Mutating a minibinder against a Holliday junction resolvase-related domain

The starting design is an 85-residue helical minibinder that lays its first two helices across a largely hydrophobic stretch of helix and loop on the target, a Holliday junction resolvase-related domain-containing protein. All structures and binding outcomes here are computed, and none is measured.

Target sequence: MRFALWLKRYEKEVREEAVKKSRAVLGGKFAEQMAAYLPGFDYDPTEARFIGSPIDFVVFDGLAKGDLKKIVFVEVKTGSSSLSARENAVKNAVKNKRVEWKEMRIGEI

Starting binder sequence: HISNELRVVLGPVALARAARDDGLDLEEGFDVFEDMVNEVKPGDPAIEKAMEIGKIIAYRFLETGISDDDEITAFTEASYEEETQ

A model of the two together, with the target as the first chain:
């Protein structure tokens, strides 16, 4: 239940304690990644990649089956928390289709 | 667009990979993940069964040498199908 609170609005103290315990055991970076394995995430966790900042996940929906349907940016919020200014900036860029592909090549090693 | 049961099964295998590769304490990882799942789906028999199956598969995974992400997923899905017959 504690991590459902990241996906639902529940008691803040319980959610914060569960995240803290997870970080103590799993390491902070990995604990947040486990949210993709919880019921209700909606996407295949093997297609999700944790970023952490400025947003939690990018999902390559369908890529594991060789048929990429879409790329989804997912922010997991808990309790009554709202999107930060940086998270809203990312949301707005995605909403307005301000996304590009670029290749950068580094010289030979 | 995978079932919640399969999603939960994949968790213990990811933890087993972390235990092998990064030194995570596997049993504590299982306990933490199980607590997280129970917060979302308290007392759900199908989810509880999926958790136990996932732990079984995680131990089997550790007996393999598999490290490729797609192979790990394929191994897990095949093992889950076998356990649910």
């Amino acid at each position: 239940m504690r991590f459902a609170l990241w996906l639902k609005r529940y008691e803040k103290e319980v959610r914060e304690e569960a995240v803290k315990k997870s970080r103590a055991v799993l390491g902070g970076k990995f604990a947040e990644q486990m949210a993709a394995y919880l019921p209700g995430f909606d996407y295949d966790p093997t297609e999700a990649r944790f970023i952490g900042s400025p947003i939690d996940f990018v999902v390559f929906d369908g890529l594991a089956k060789g048929d990429l349907k879409k790329i989804v940016f997912v922010e997991v919020k808990t309790g009554s928390s709202s999107l930060s200014a940086r998270e809203n900036a990312v949301k707005n860029a995605v909403k307005n289709k301000r996304v590009e592909w670029k290749e950068m090549r580094i010289g030979e090693i | 667009h995978i079932s919640n049961e399969l999603r939960v099964v994949l968790g213990p295998v990811a933890l087993a990979r972390a235990a092998r590769d990064d030194g995570l304490d596997l049993e504590e990882g299982f306990d933490v993940f199980e607590d997280m799942v129970n917060e979302v789906k308290p007392g759900d028999p199908a989810i509880e069964k999926a958790m136990e199956i996932g732990k079984i598969i995680a131990y089997r995974f550790l007996e393999t040498g598999i490290s490729d992400d797609d192979e790990i997923t394929a191994f897990t899905e095949a093992s889950y199908e076998e356990e649910t017959q």

Binder helix 1 lies along target F30, M34, Y37 and P45, and its R7 hydrogen bonds to the backbone of target Y43. Just ahead of that helix, binder I2 rests on target D44 and P45. Helix 2 brings binder F33, M36, V37 and V40 against the patch formed by target M34, Y37, L38 and P39. Every mutation below is in the binder, and each design is compared with its parent, the best design up to that point.

The first design makes E to A at position 28, and predicted engagement of the target intensifies. The glutamate, in helix 2, leans on target V25, whereas the alanine sits against target S22. Binder R7 also loses contact with target L38. My inference is that a small, helix-friendly side chain fits beside this target helix more easily than a long charged one. This design becomes the parent.

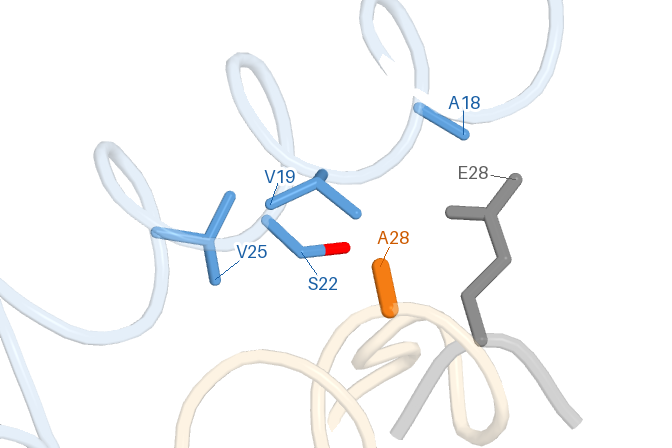
E to A at position 28 near target A18, V19, S22 and V25, with the old side chain gray, the new one orange and target residues blue. Throughout, dashed lines are the polar contacts of just the one model drawn; the description keeps to bonds found in a majority of the models.

Next come G to S at position 11 and K to L at position 41. The way I see it, the pair is a large loss for predicted binding. In the parent, G11 in helix 1 only grazes target M34 and Y37, and binder loop residue K41 lies on target P39. The variant cannot be placed reliably on the target, so there are no new contacts to read. Position 11 may lack room for a side chain, but either mutation could be responsible.

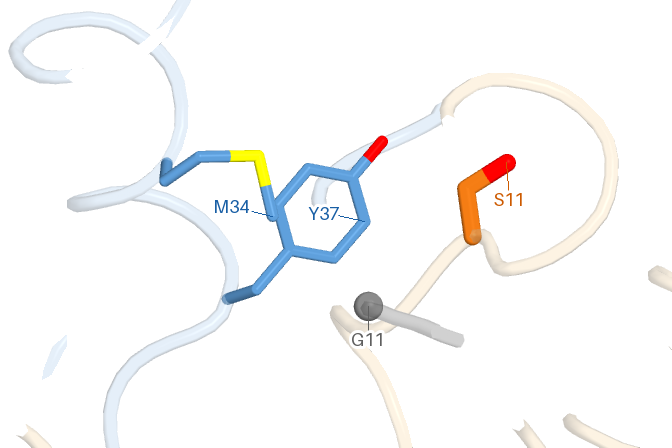
G to S at position 11, with the variant overlaid on the parent's pose beside target M34 and Y37.

Changing L to F at position 15 is expected to leave the binder less able to bind the target. This helix 1 leucine contacts target M34, and phenylalanine keeps that contact while also reaching target L26. Elsewhere, binder R7 regains target L38 but leaves target A36, and binder N4 loses a hydrogen bond to the backbone of target G40. The larger ring may nudge the helix enough to cost more than it adds, so L15 stays.

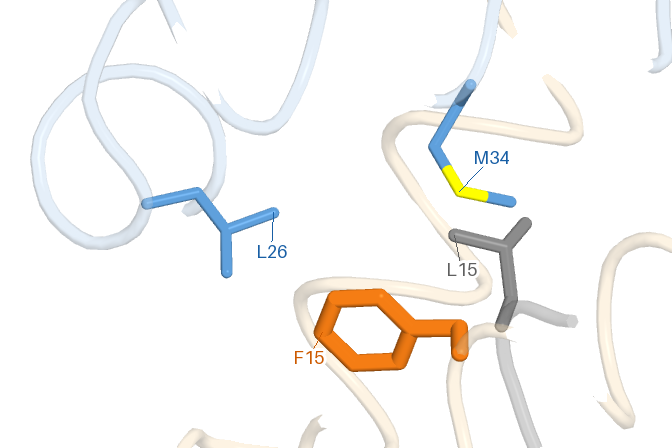
L to F at position 15, with target L26 and M34.

Set against the parent, the design with I to A at position 2 and I to S at position 47 underperforms in predicted binding. Alanine gives up the hold that binder I2 has on target D44 and P45. Position 47, in helix 3, only brushes target P39 with either residue, and binder V40 picks up target L38. The lost packing at position 2 looks the likelier cause, though this pair cannot separate the two. Neither is kept.

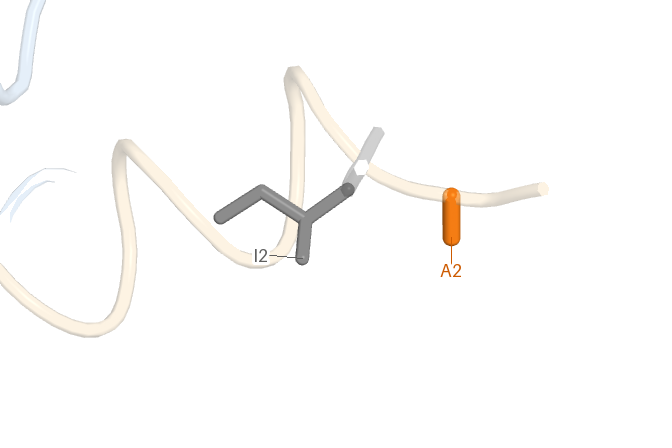
I to A at position 2, with the parent overlaid on the new pose and no target residue close enough to draw.

Once R to K at position 7 and L to F at position 10 are made, the modelled interaction is strengthened. Both sit in helix 1. Lysine keeps the arginine's contacts with target Y37 and P45, drops those with A36 and D42, and hydrogen bonds to the target backbone at F41 instead of Y43. Phenylalanine stays on target Y37 and trades target P45 for T46. Binder I47 settles onto target P39, while binder A18 leaves target F30. An aromatic partner for the tyrosine and a better placed hydrogen bond are both plausible benefits, so neither mutation gets sole credit. Both go into the new parent.

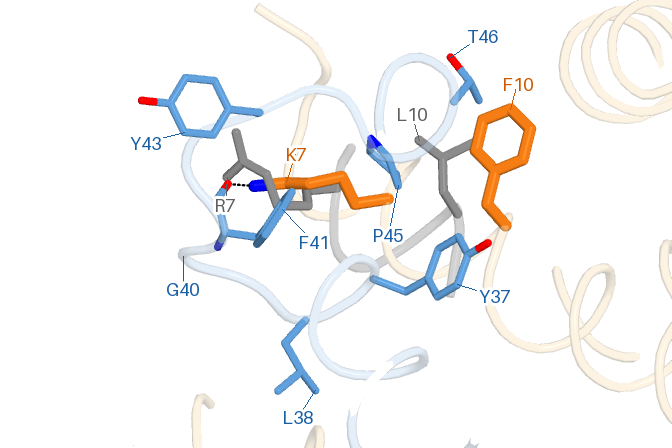
R to K at position 7 and L to F at position 10, with target residues including Y37, F41, Y43, P45 and T46.

With E to L at position 39, predicted engagement wanes sharply. Although this helix 2 glutamate touches the target's N-terminus in the starting design, it has no consistent target contact in the current parent, and neither does leucine. The contacts do not explain the drop. E39 is retained.

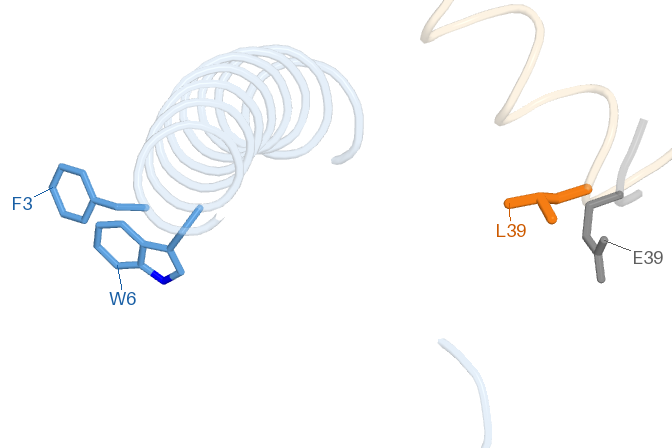
E to L at position 39, with target F3 and W6.

I read M to W at position 36 as a large loss for computed binding. The methionine, in helix 2, nestles against target M34 and L38. Tryptophan keeps both and adds target S22, but the binder shifts its pose. Binder A18 and L24 gain target F30, binder V32 gains target S22, and binder I47 comes off target P39. A rigid, bulky ring probably forces a poorer overall fit than flexible methionine allows, despite the added contacts. The parent stands.

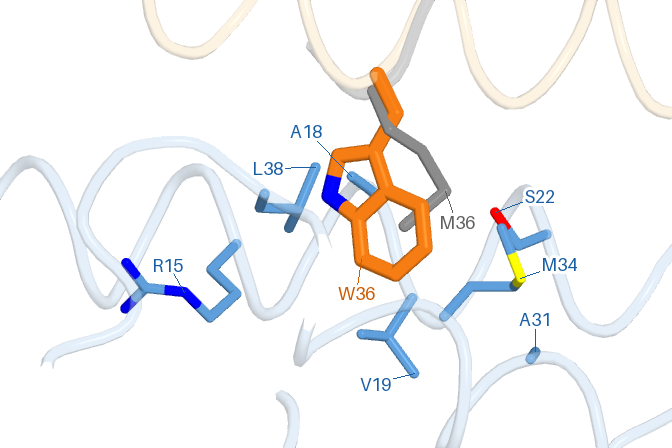
M to W at position 36, with the parent overlaid on the new pose and target residues including S22, A31, M34 and L38.

The design with E to D at position 52 and S to A at position 79 is expected to be about as able to bind as the parent. These positions lie in helices 3 and 4, and neither makes lasting contact with the target before or after. That is consistent with mild changes away from the interface, and neither is carried forward.

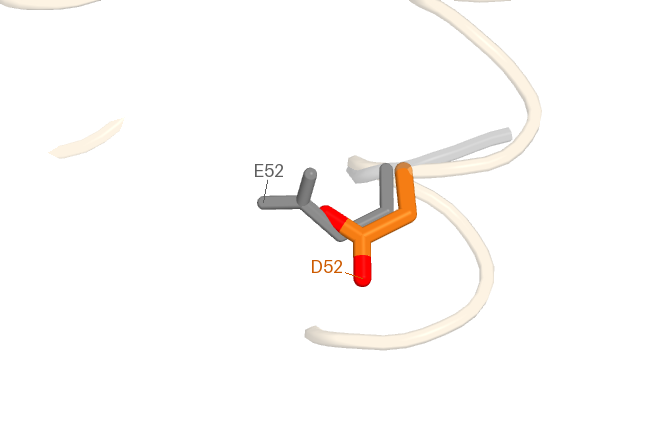
E to D at position 52, with no target residue close enough to draw.

Compared with the parent, F to R at position 10 falls far behind in predicted binding. Arginine still reaches target Y37 and T46, but binder I47 loses target P39 and binder T73 loses target T46. Touching the same neighbors need not mean fitting them equally well: a flexible, charged chain is probably a poor substitute for a flat hydrophobic ring here. F10 stays.

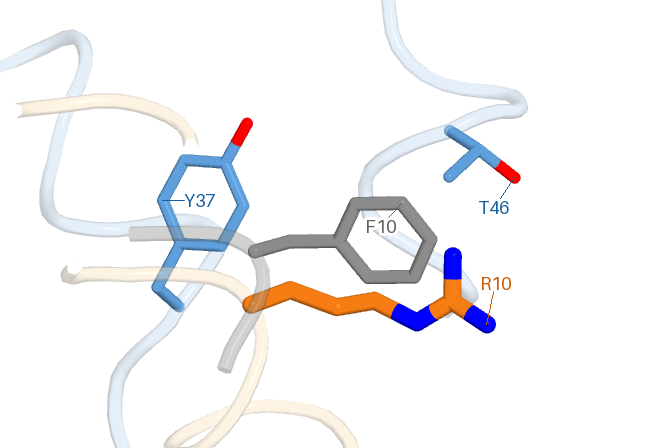
F to R at position 10, with target Y37 and T46.

Once I to L at position 2 is made, the modelled interaction is badly undermined. Leucine holds target D44 but lets go of P45. Binder I47 also loses target P39, while binder A18 gains target F30. Since the two side chains are isomers, shape is the likely issue, with isoleucine's branch near the backbone apparently better suited to meeting the proline. The mutation is dropped.

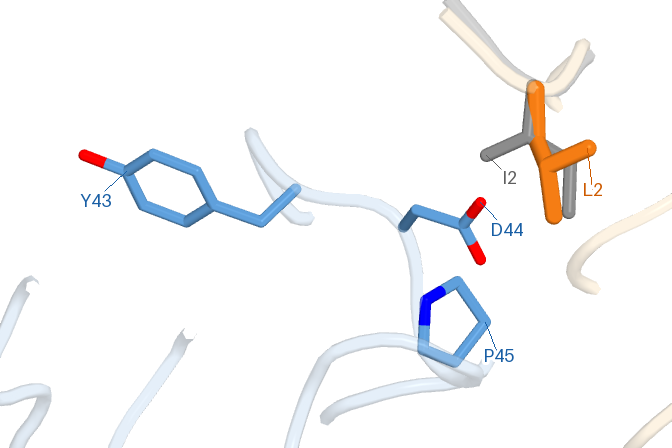
I to L at position 2, with target Y43, D44 and P45.

Predicted engagement falls steeply with N to L at position 4. The asparagine, early in helix 1, touches target P39 and hydrogen bonds to the backbone of target G40. Leucine preserves the proline contact, but its side chain cannot hydrogen bond, and binder I47 slips off target P39 as well. This suggests that the polar link helps hold the helix against the target loop. N4 remains.

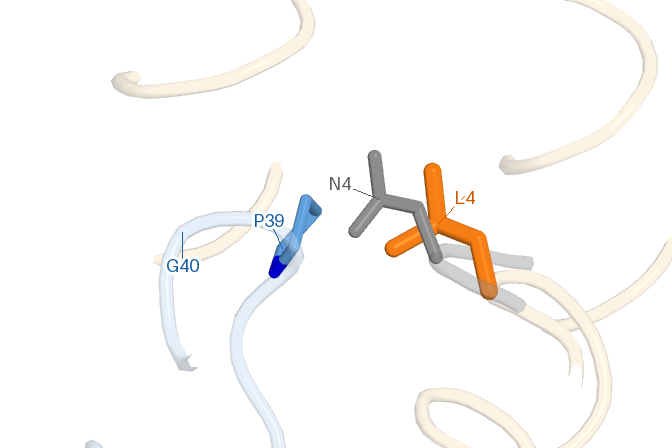
N to L at position 4, with target P39 and G40.

As I see it, I to A at position 2, this time alone, is a loss for predicted binding. Where isoleucine covers target D44 and P45, alanine merely skims D44. That supports the suspicion about the earlier double mutant, albeit on a different parent. Alanine and leucine both lose target P45, though the contacts do not settle why leucine fares worse. I2 is kept.

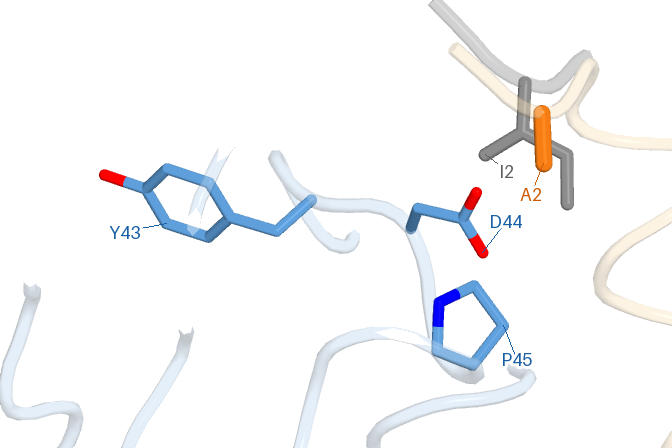
I to A at position 2, with target Y43, D44 and P45.

Making F to I at position 10 is predicted to leave the binder far less able to bind. Isoleucine contacts target Y37 but misses T46. Binder T73 loses target T46 too, binder I47 loses target P39, and binder A18 gains target F30. Taken with the arginine result, this implies that neither hydrophobicity nor reach is sufficient, and that the ring supplies both in a suitable shape. The parent is unchanged.

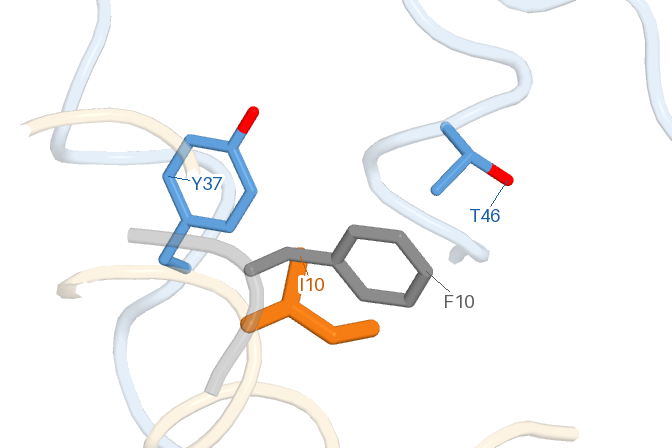
F to I at position 10, with target Y37 and T46.

The design with V to L at position 37 roughly matches the parent in computed binding. This helix 2 valine touches target L38 and P39, while leucine touches only L38. Binder N4 also loses its hydrogen bond to target G40 at no clear cost, so that bond alone may not explain the results at positions 4 and 15. V37 stays.

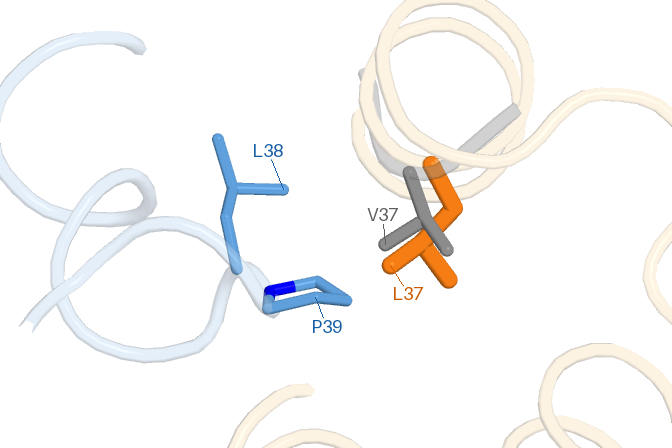
V to L at position 37, with the parent overlaid on the new pose beside target L38 and P39.

Once P to Y at position 12 is made, the predicted interaction is strengthened. Neither residue keeps up any contact with the target, so the interface offers no direct explanation. Proline lacks the backbone NH that a helix uses for hydrogen bonding, and replacing it may steady helix 1, although tyrosine could also help packing within the binder. This design becomes the parent.

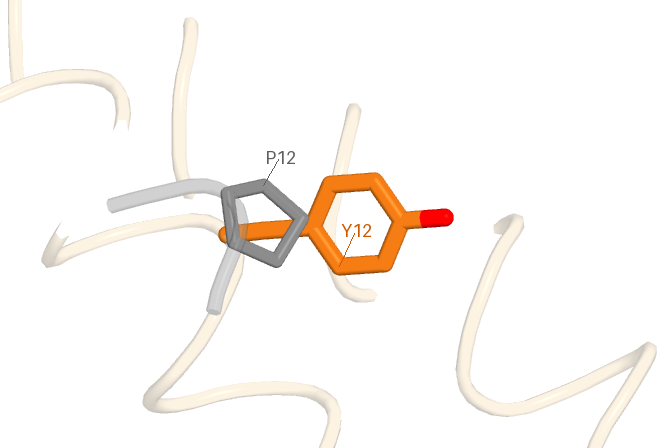
P to Y at position 12, with no target residue close enough to draw.

With V to I at position 8 and F to I at position 33, predicted engagement wanes drastically. In the parent, V8 in helix 1 rests on target P39, and F33 in helix 2 spans target M34, Y37 and L38. No trustworthy bound arrangement emerges for the variant. Removing the ring could hollow out the interface, and enlarging position 8 could crowd the proline, but the two effects cannot be separated. Neither mutation is kept.

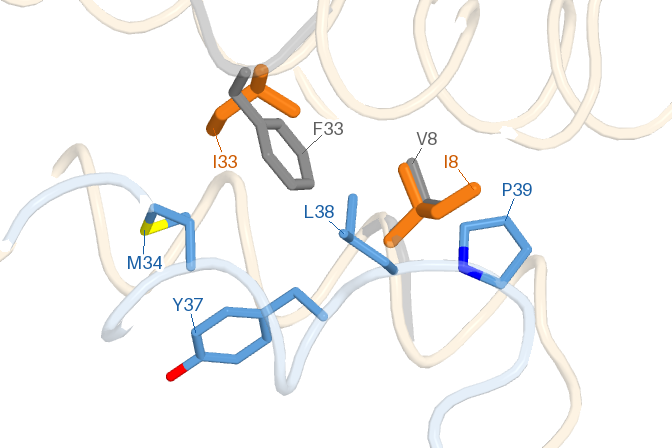
V to I at position 8 and F to I at position 33, with the variant overlaid on the parent's pose beside target M34, Y37, L38 and P39.

The best design overall combines E to A at position 28, R to K at position 7, L to F at position 10 and P to Y at position 12. Its predicted binding is far better than the starting design's, and its interface is modelled with confidence.

Final binder sequence: HISNELKVVFGYVALARAARDDGLDLEAGFDVFEDMVNEVKPGDPAIEKAMEIGKIIAYRFLETGISDDDEITAFTEASYEEETQ

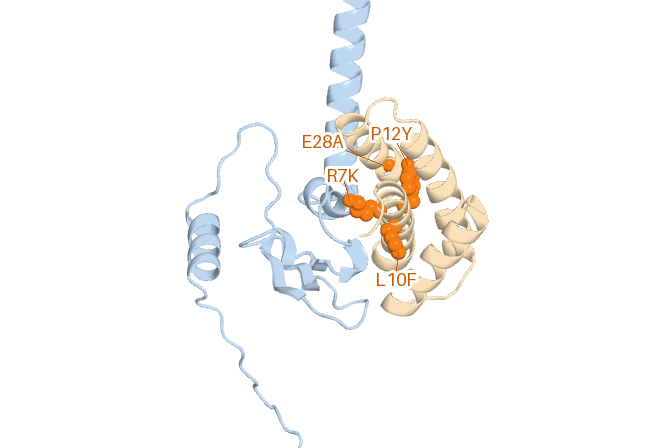
The whole final complex, with the target pale blue, the binder pale orange and side chains that differ from the start as orange spheres.

For this target, the predictions favor closely fitted hydrophobic cover over target M34, Y37, L38 and P39. The best design provides it with an aromatic ring at binder position 10, moderately sized L15 and M36, and F33, with binder V8, V37, V40, K41 and I47 gathered around target P39. Along the adjoining target loop, they favor a beta-branched isoleucine at binder position 2 and side chains that hydrogen bond to the target backbone at positions 4 and 7. At the edges, alanine is preferred to glutamate at binder position 28, and binder D69 forms a salt bridge with target R49 that no mutation tests.

Away from direct contact, the predictions favor tyrosine over proline at binder position 12 and glutamate over leucine at 39. They argue against bulky aromatics at binder positions 15 and 36, leucine at 4, and swapping I2 or F10 for the alternatives tried, even when the replacement touches many of the same target residues.